The target is the bacterial UPF0250 protein HMPREF0551_2012, or possibly one domain of it: MTDPKHPEHLTNEAVPAEPSAVDPLQFPMEFPLKVMGKNEPGFTETIADVLGRHIADFDPKTLDVRHSKGGNYLSLTATFTAHSRQQLDDLYRELSALPQVSYLI

The starting binder is a nanobody (VHH): EVQLLESGGGEVQPGGSLRLSCAASGFTFSIIMMHWYRQAPGKQREWVSTIMISGNTNYAESVKGRFTISRDNAKNTLYLQMSSLRAEDTAVYYCARSNGPPGFPVVWGQGTLVTVKP

The site spans a target helix carrying Asp89, Tyr92, Arg93, Ser96 and Ala97, the strand from Ser102 to Ile105, and nearby residues such as Pro24 and Phe31. All three binder loops, CDR1, CDR2 and CDR3, reach it. Residues are numbered sequentially along each chain, not by an antibody scheme.

Structures and outcomes alike are computed rather than measured, with each effect coming from a comparison of predicted interfaces. Every candidate is built on and judged against the template, the best design so far.

What is the effect of aspartate in place of Ile31, a CDR1 residue that rests against target Arg93?

The candidate is predicted to bind far more tightly and becomes the template. The binder shifts, Asp31 only grazes Arg93, and binder Phe104 leaves target Pro24. The contacts do not explain the gain, but a negative charge near the positive arginine may help even at a distance.

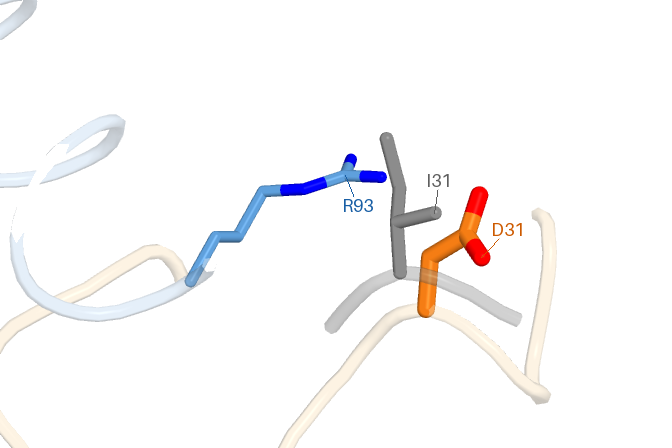
Aspartate in place of Ile31 beside target Arg93, with the old side chain gray, the new one orange and the target blue. Only one of the repeated predictions is pictured each time, with dashes for its possible hydrogen bonds; some don't hold up in repeat predictions, and the text doesn't count them.

In CDR3, Phe104 now lies against target Leu25 and Phe31. Can leucine in place of Phe104 do the same job?

This version is predicted to bind worse, so the template stands. In a shifted pose, Leu104 keeps target Leu25 but loses target Phe31, suggesting that leucine covers this hydrophobic patch less fully than an aromatic ring.

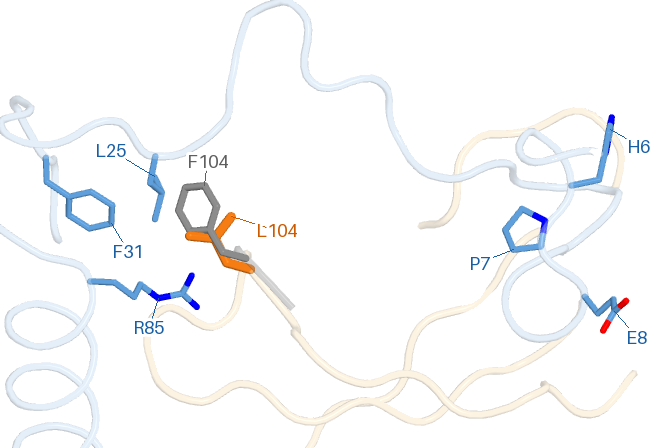
Leucine in place of Phe104, with target Leu25, Phe31 and Arg85.

Binder Asn58 hydrogen-bonds to the backbone of target Ser102 and touches Tyr103. What follows from tryptophan in place of Asn58, together with serine in place of Phe104, the partner of target Leu25 and Phe31?

The pair is predicted to be neutral and is not kept. Trp58 meets target Pro19, Tyr103 and Ile105, while Ser104 touches Leu25 and bonds through its backbone to Arg85. The binder also moves, bringing its framework Trp47 against target Glu18 and Pro19. Gains around the tryptophan may offset the lost phenyl ring, though neither replacement is tested alone.

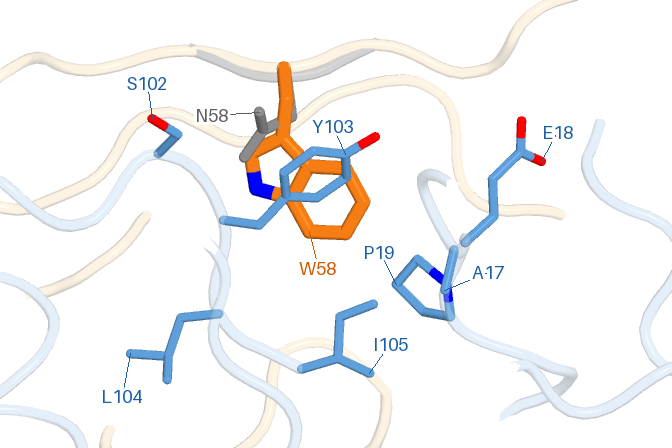
Tryptophan in place of Asn58 near target Pro19, Tyr103 and Ile105, with the old binder laid onto the new pose.

How does the binder fare with leucine in place of Gly103 and glutamine in place of Pro105? The glycine skims target Glu8 and His9, and the proline has no consistent partner.

It is predicted to bind far more weakly, and both replacements are dropped. Gln105 hydrogen-bonds to target Arg85, but Leu103 finds no lasting contact, and binder Pro101 loses target Leu88 as the pose changes. Glycine permits unusual turns and proline restrains the backbone, so either may be needed to shape CDR3.

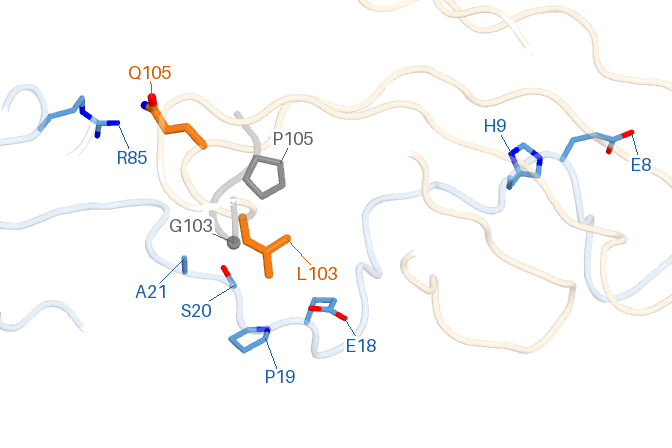
Leucine in place of Gly103 and glutamine in place of Pro105, with target Glu8, His9 and Arg85.

What about tyrosine in place of Asn58, the CDR2 residue that meets target Ser102 and Tyr103?

The candidate is far inferior by the score and is set aside. No reliable binding arrangement emerges, so there are no contacts to explain the result. Bulk alone is a doubtful cause, since the larger tryptophan is tolerated here, at least alongside Ser104.

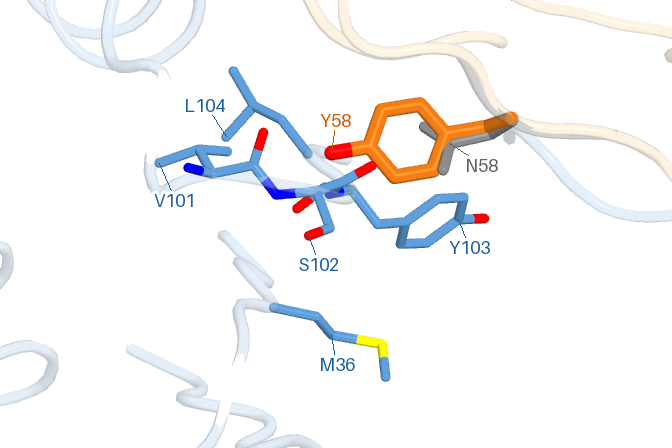
Tyrosine in place of Asn58, laid onto the template's pose near target Ser102 and Tyr103.

Ile53 in CDR2 nestles against target Arg93, Ser96 and Ala97, and its backbone bonds to Ser96. What happens with leucine in place of Ile53 plus leucine in place of Phe104, beside target Leu25 and Phe31?

The combination is predicted to be strongly deleterious and is discarded. Leu53 retains the same partners, while Leu104 again holds only Leu25. Because Leu104 alone costs less, the change at 53 probably adds to the damage, perhaps because isoleucine's branching fits the helix better.

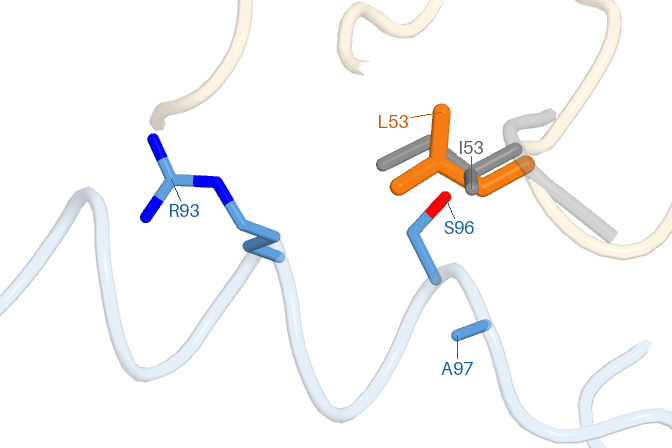
Leucine in place of Ile53, with target Arg93, Ser96 and Ala97.

Pro101 in CDR3 sits among target Phe31, Leu88 and Tyr92. How does phenylalanine in place of Pro101 compare?

It is predicted to bind more weakly, so proline stays. Phe101 reaches the same residues and adds a backbone hydrogen bond to target Asp89 in an altered pose. The contacts leave the loss unexplained, although proline's rigidity may help hold the loop in shape.

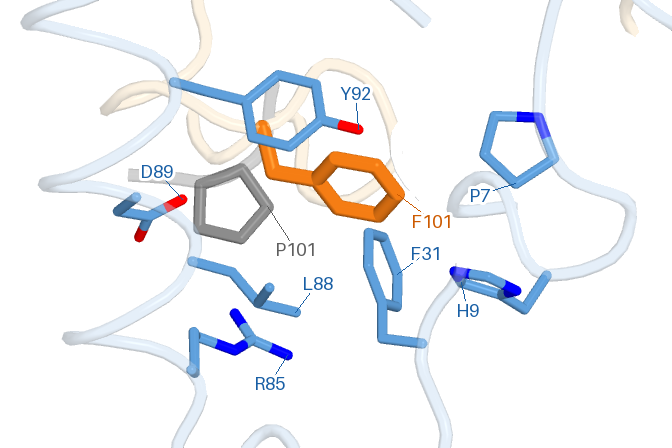
Phenylalanine in place of Pro101, with target Phe31, Leu88, Asp89 and Tyr92.

Binder Asp31 makes only glancing contact with target Arg93. What does phenylalanine in place of Asp31 do?

The result is predicted to bind far worse, and aspartate is retained. The ring is likewise at the fringe of Arg93, while a shift separates binder Met33 from target Leu104 and binder Trp108 from target Val15. As with the original isoleucine, a hydrophobic group seems a poor substitute for negative charge.

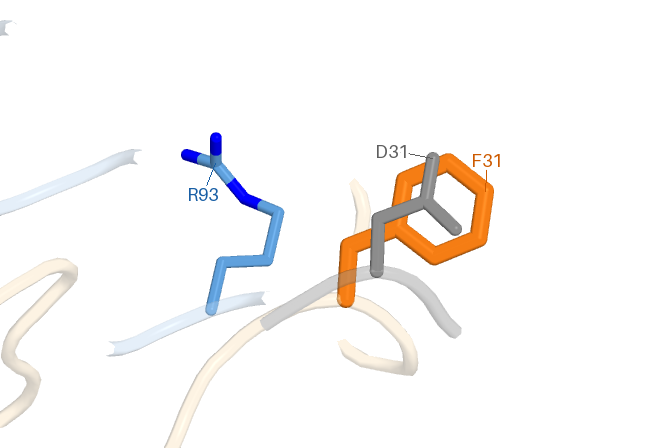
Phenylalanine in place of Asp31, with target Arg93.

Ser54 in CDR2 touches target Ala97 and shares a backbone hydrogen bond with Ser96. Does glycine in place of Ser54 make a difference?

The replacement is predicted to be highly deleterious and is not adopted. Gly54 preserves the bond but loses Ala97, and neighboring Ile53 loses its backbone-to-backbone bond with target Ser96. A more flexible loop may sit less securely on the helix.

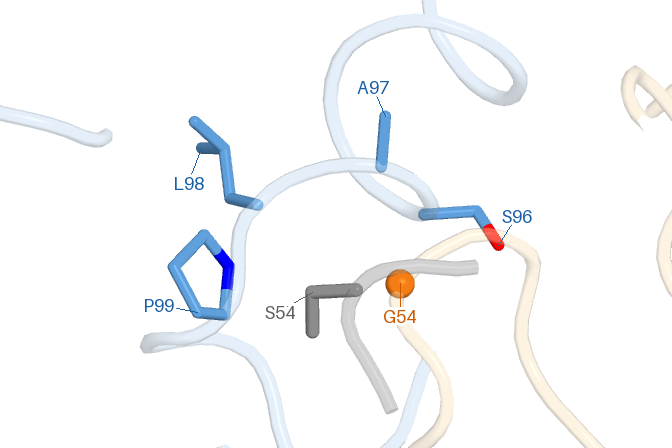
Glycine in place of Ser54, with target Ser96, Ala97, Leu98 and Pro99.

How does valine in place of Phe104 suit the patch that the ring covers, target Leu25 and Phe31?

This candidate is inferior by the score, leaving the template unchanged. Val104 makes a backbone hydrogen bond to target Arg85 but reaches neither hydrophobic partner, probably because it is too short.

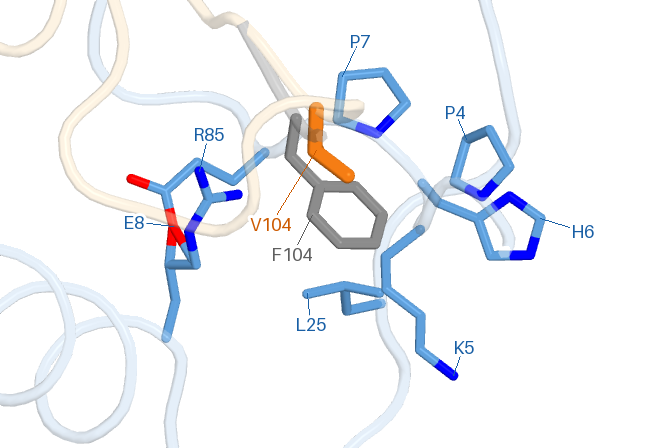
Valine in place of Phe104, with target Leu25 and Arg85.

And how does tyrosine in place of Phe104 fare against the same target residues, Leu25 and Phe31?

It is predicted to bind about equally well, and phenylalanine remains in the template. Tyr104 keeps both partners, adds target Pro24 and bonds through its backbone to Arg85. The aromatic ring appears to be the useful feature, with no evident net benefit from the hydroxyl.

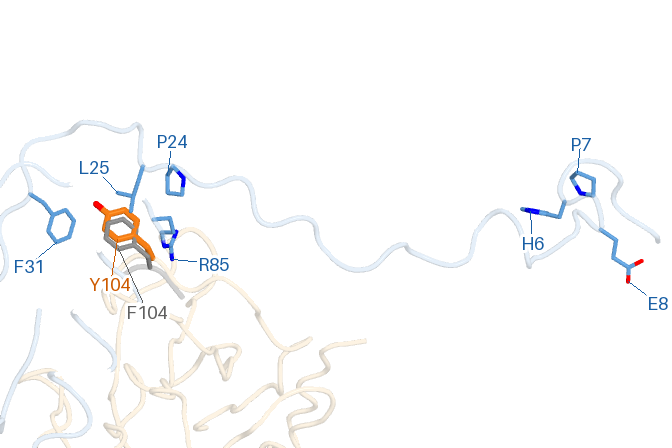
Tyrosine in place of Phe104, with target Pro24, Leu25, Phe31 and Arg85.

What comes of aspartate in place of Ser54, where the binder meets target Ser96 and Ala97?

The candidate is predicted to bind far more weakly and is dropped. It cannot be placed on the target with confidence, so any explanation is tentative. Backbone carbonyls at the end of the target helix could make an unfavorable setting for a larger, negatively charged side chain.

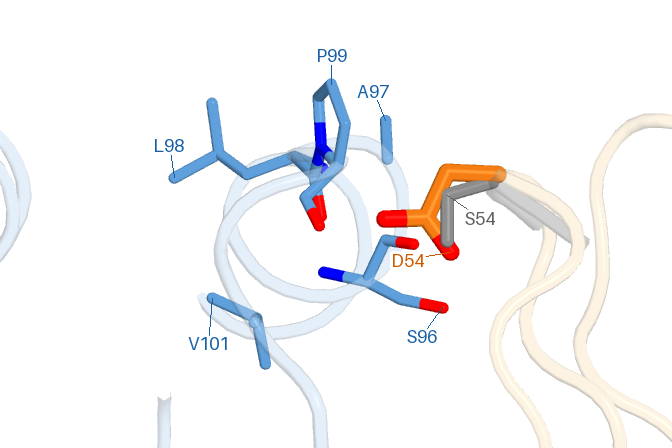
Aspartate in place of Ser54, laid onto the template's pose near target Ser96, Ala97 and Pro99.

Met52 in CDR2 lies along target Val101, Ser102 and Tyr103. What is the effect of tyrosine in place of Met52?

This replacement is predicted to be beneficial and enters the template. Tyr52 lies against target Tyr103 and Leu104 and hydrogen-bonds to the backbone of Leu104, a residue that binder Met33 no longer touches. Tyrosine probably suits the strand because it combines a broad packing surface with a hydroxyl that can engage exposed backbone.

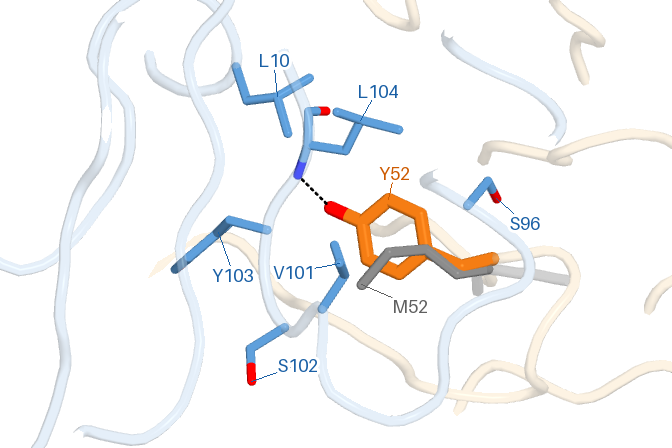
Tyrosine in place of Met52, with target Val101, Ser102, Tyr103 and Leu104.

In this template, the backbone of binder Asp31 bonds to target Arg93, and binder Ser54 still meets target Ser96 and Ala97. What happens with arginine in place of Asp31 and valine in place of Ser54?

The candidate is far inferior by the score, and neither replacement is kept. Its position on the target is uncertain. Arginine could repel Arg93 and valine could crowd the helix end, but their contributions cannot be separated.

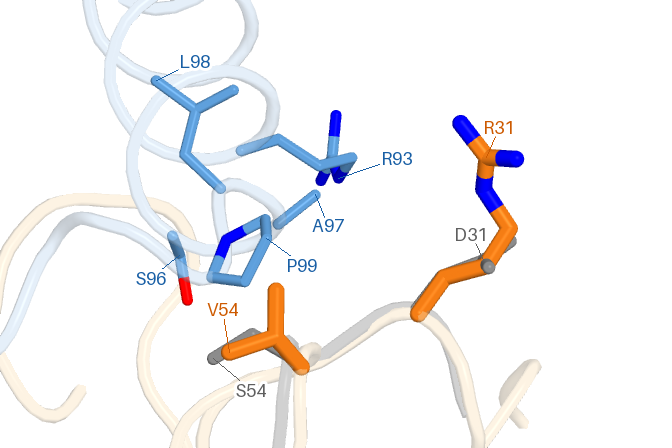
Arginine in place of Asp31 and valine in place of Ser54, laid onto the template's pose near target Arg93, Ser96 and Ala97.

In CDR3, Asn99 contacts target Asp89, and Val106 brushes target Arg85. How do tyrosine in place of Asn99 and aspartate in place of Val106 perform together?

The candidate is predicted to bind better, and both are carried forward. Tyr99 spans target Asp89 and Arg93, Asp106 remains at the edge of Arg85, and a shift lets the backbone of binder Phe104 bond to that arginine. Wider coverage of the helix and charge attraction are both plausible causes, so neither replacement can take sole credit.

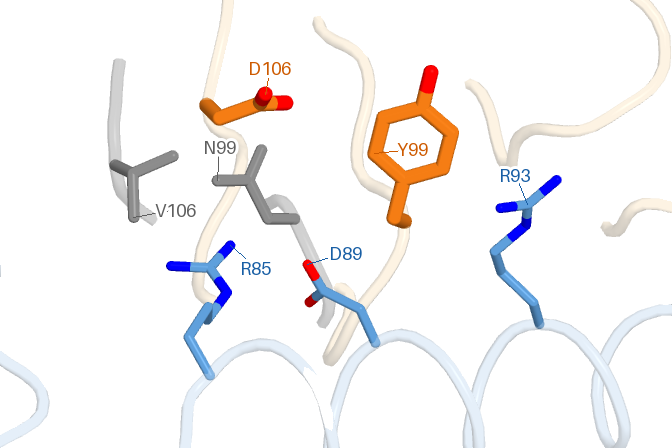
Tyrosine in place of Asn99 and aspartate in place of Val106, with target Arg85, Asp89 and Arg93.

Binder Asp31 now forms a salt bridge with target Arg93. What changes with glutamate in place of Asp31?

The replacement is predicted to be neutral, so aspartate stays. Glu31 makes only marginal contact with Arg93, which suggests that having negative charge nearby matters more than the exact geometry of the bridge.

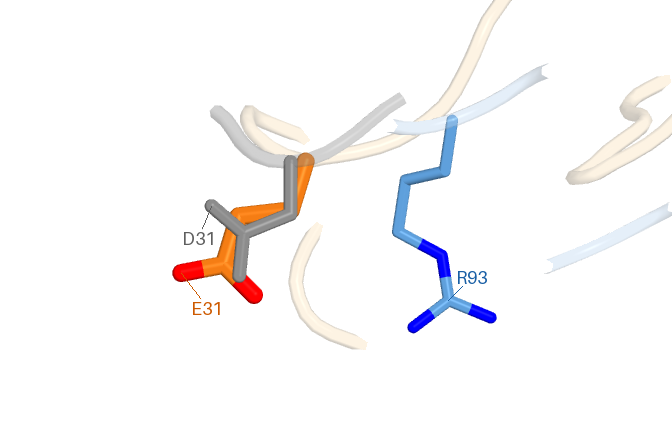
Glutamate in place of Asp31, with target Arg93.

How does the binder respond to threonine in place of Ile53, which rests on target Arg93, Ser96 and Ala97?

It is predicted to bind worse, and isoleucine is kept. Thr53 hydrogen-bonds to Ser96 and the backbone of Ala97, but the packing against the helix disappears, and binder Tyr52 loses target Ser96. The new polar contacts apparently fail to repay the lost nonpolar fit.

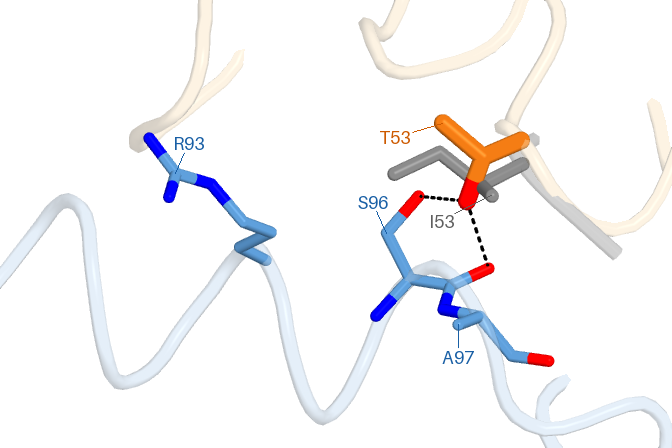
Threonine in place of Ile53, with target Arg93, Ser96 and Ala97.

What is the result of glycine in place of Asp31, the salt-bridge partner of target Arg93?

This candidate is predicted to bind much more weakly and is set aside. Gly31 hardly reaches Arg93, and binder Met33 parts from target Tyr92 as the pose moves. Loss of charge is the likely cause, consistent with the two acidic residues faring best here.

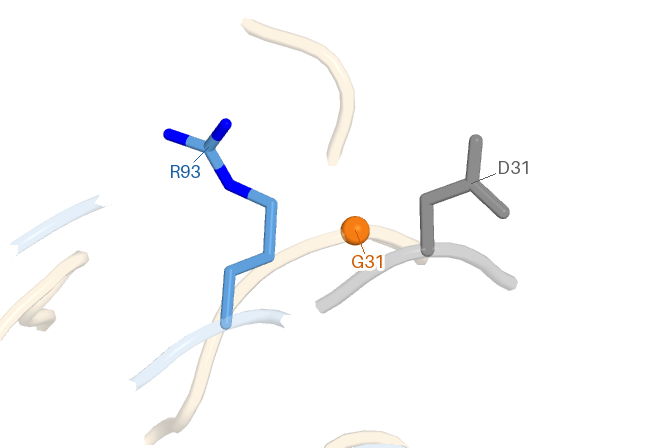
Glycine in place of Asp31, with target Arg93.

Binder Tyr52 contacts target Ser96, Tyr103 and Leu104 and bonds to the Leu104 backbone. What does threonine in place of Tyr52 do?

It is predicted to be strongly deleterious, so tyrosine stays. Thr52 keeps only a faint touch on Ser96, although binder Met33 regains target Leu104 and binder Ser54 adds bonds to the target backbone. Threonine also has a hydroxyl, but seems too short to reach the strand as methionine and tyrosine do.

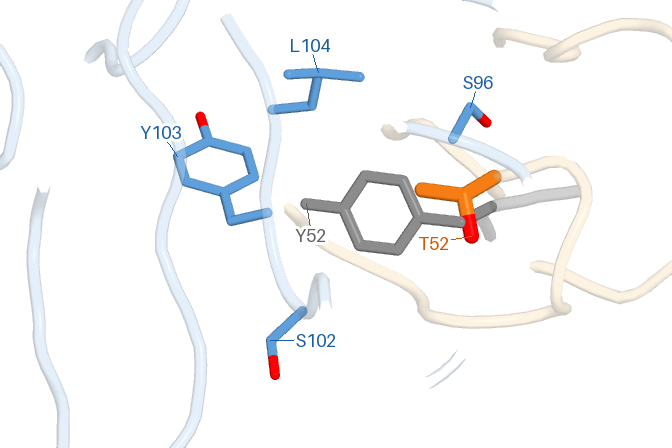
Threonine in place of Tyr52, with target Ser96, Ser102, Tyr103 and Leu104.

The best design overall carries Asp31, Tyr52, Tyr99 and Asp106. Its interface is modelled with confidence, and it is predicted to bind far more tightly than the starting nanobody.

Its sequence is: EVQLLESGGGEVQPGGSLRLSCAASGFTFSDIMMHWYRQAPGKQREWVSTIYISGNTNYAESVKGRFTISRDNAKNTLYLQMSSLRAEDTAVYYCARSYGPPGFPDVWGQGTLVTVKP

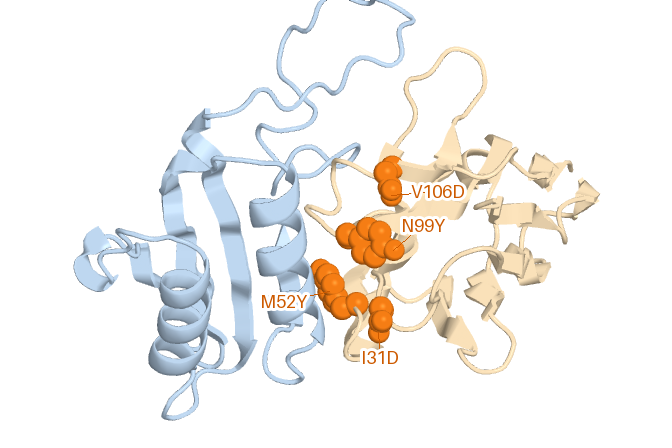
The final complex, with the target pale blue, the binder pale orange and the side chains that differ from the start as orange spheres.

The predictions favor a binder that holds the target's helix and terminal strand together. Along the helix, they favor an acidic residue at binder position 31 near target Arg93, with isoleucine at 53 and serine at 54 making backbone bonds to target Ser96. On the strand, they favor tyrosine at 52, long enough to cover target Tyr103 and bond to the Leu104 backbone.

In CDR3, the preferred arrangement has proline at 101 against target Phe31, Leu88 and Tyr92, and phenylalanine or tyrosine at 104 beside target Leu25. Binder Tyr99 and Asp106 are supported only as a pair, as is keeping Gly103 and Pro105. Binder Met33, Asn56, Gly100 and Pro102 also line the interface, but no candidate tests them.

The predictions argue against hydrophobic residues or glycine at binder position 31, a short side chain at 52, threonine and probably leucine at 53, glycine or aspartate at 54, tyrosine at 58, phenylalanine at 101, and leucine or valine at 104. An extra hydrogen bond is not expected to help when it comes at the cost of close packing or loop shape.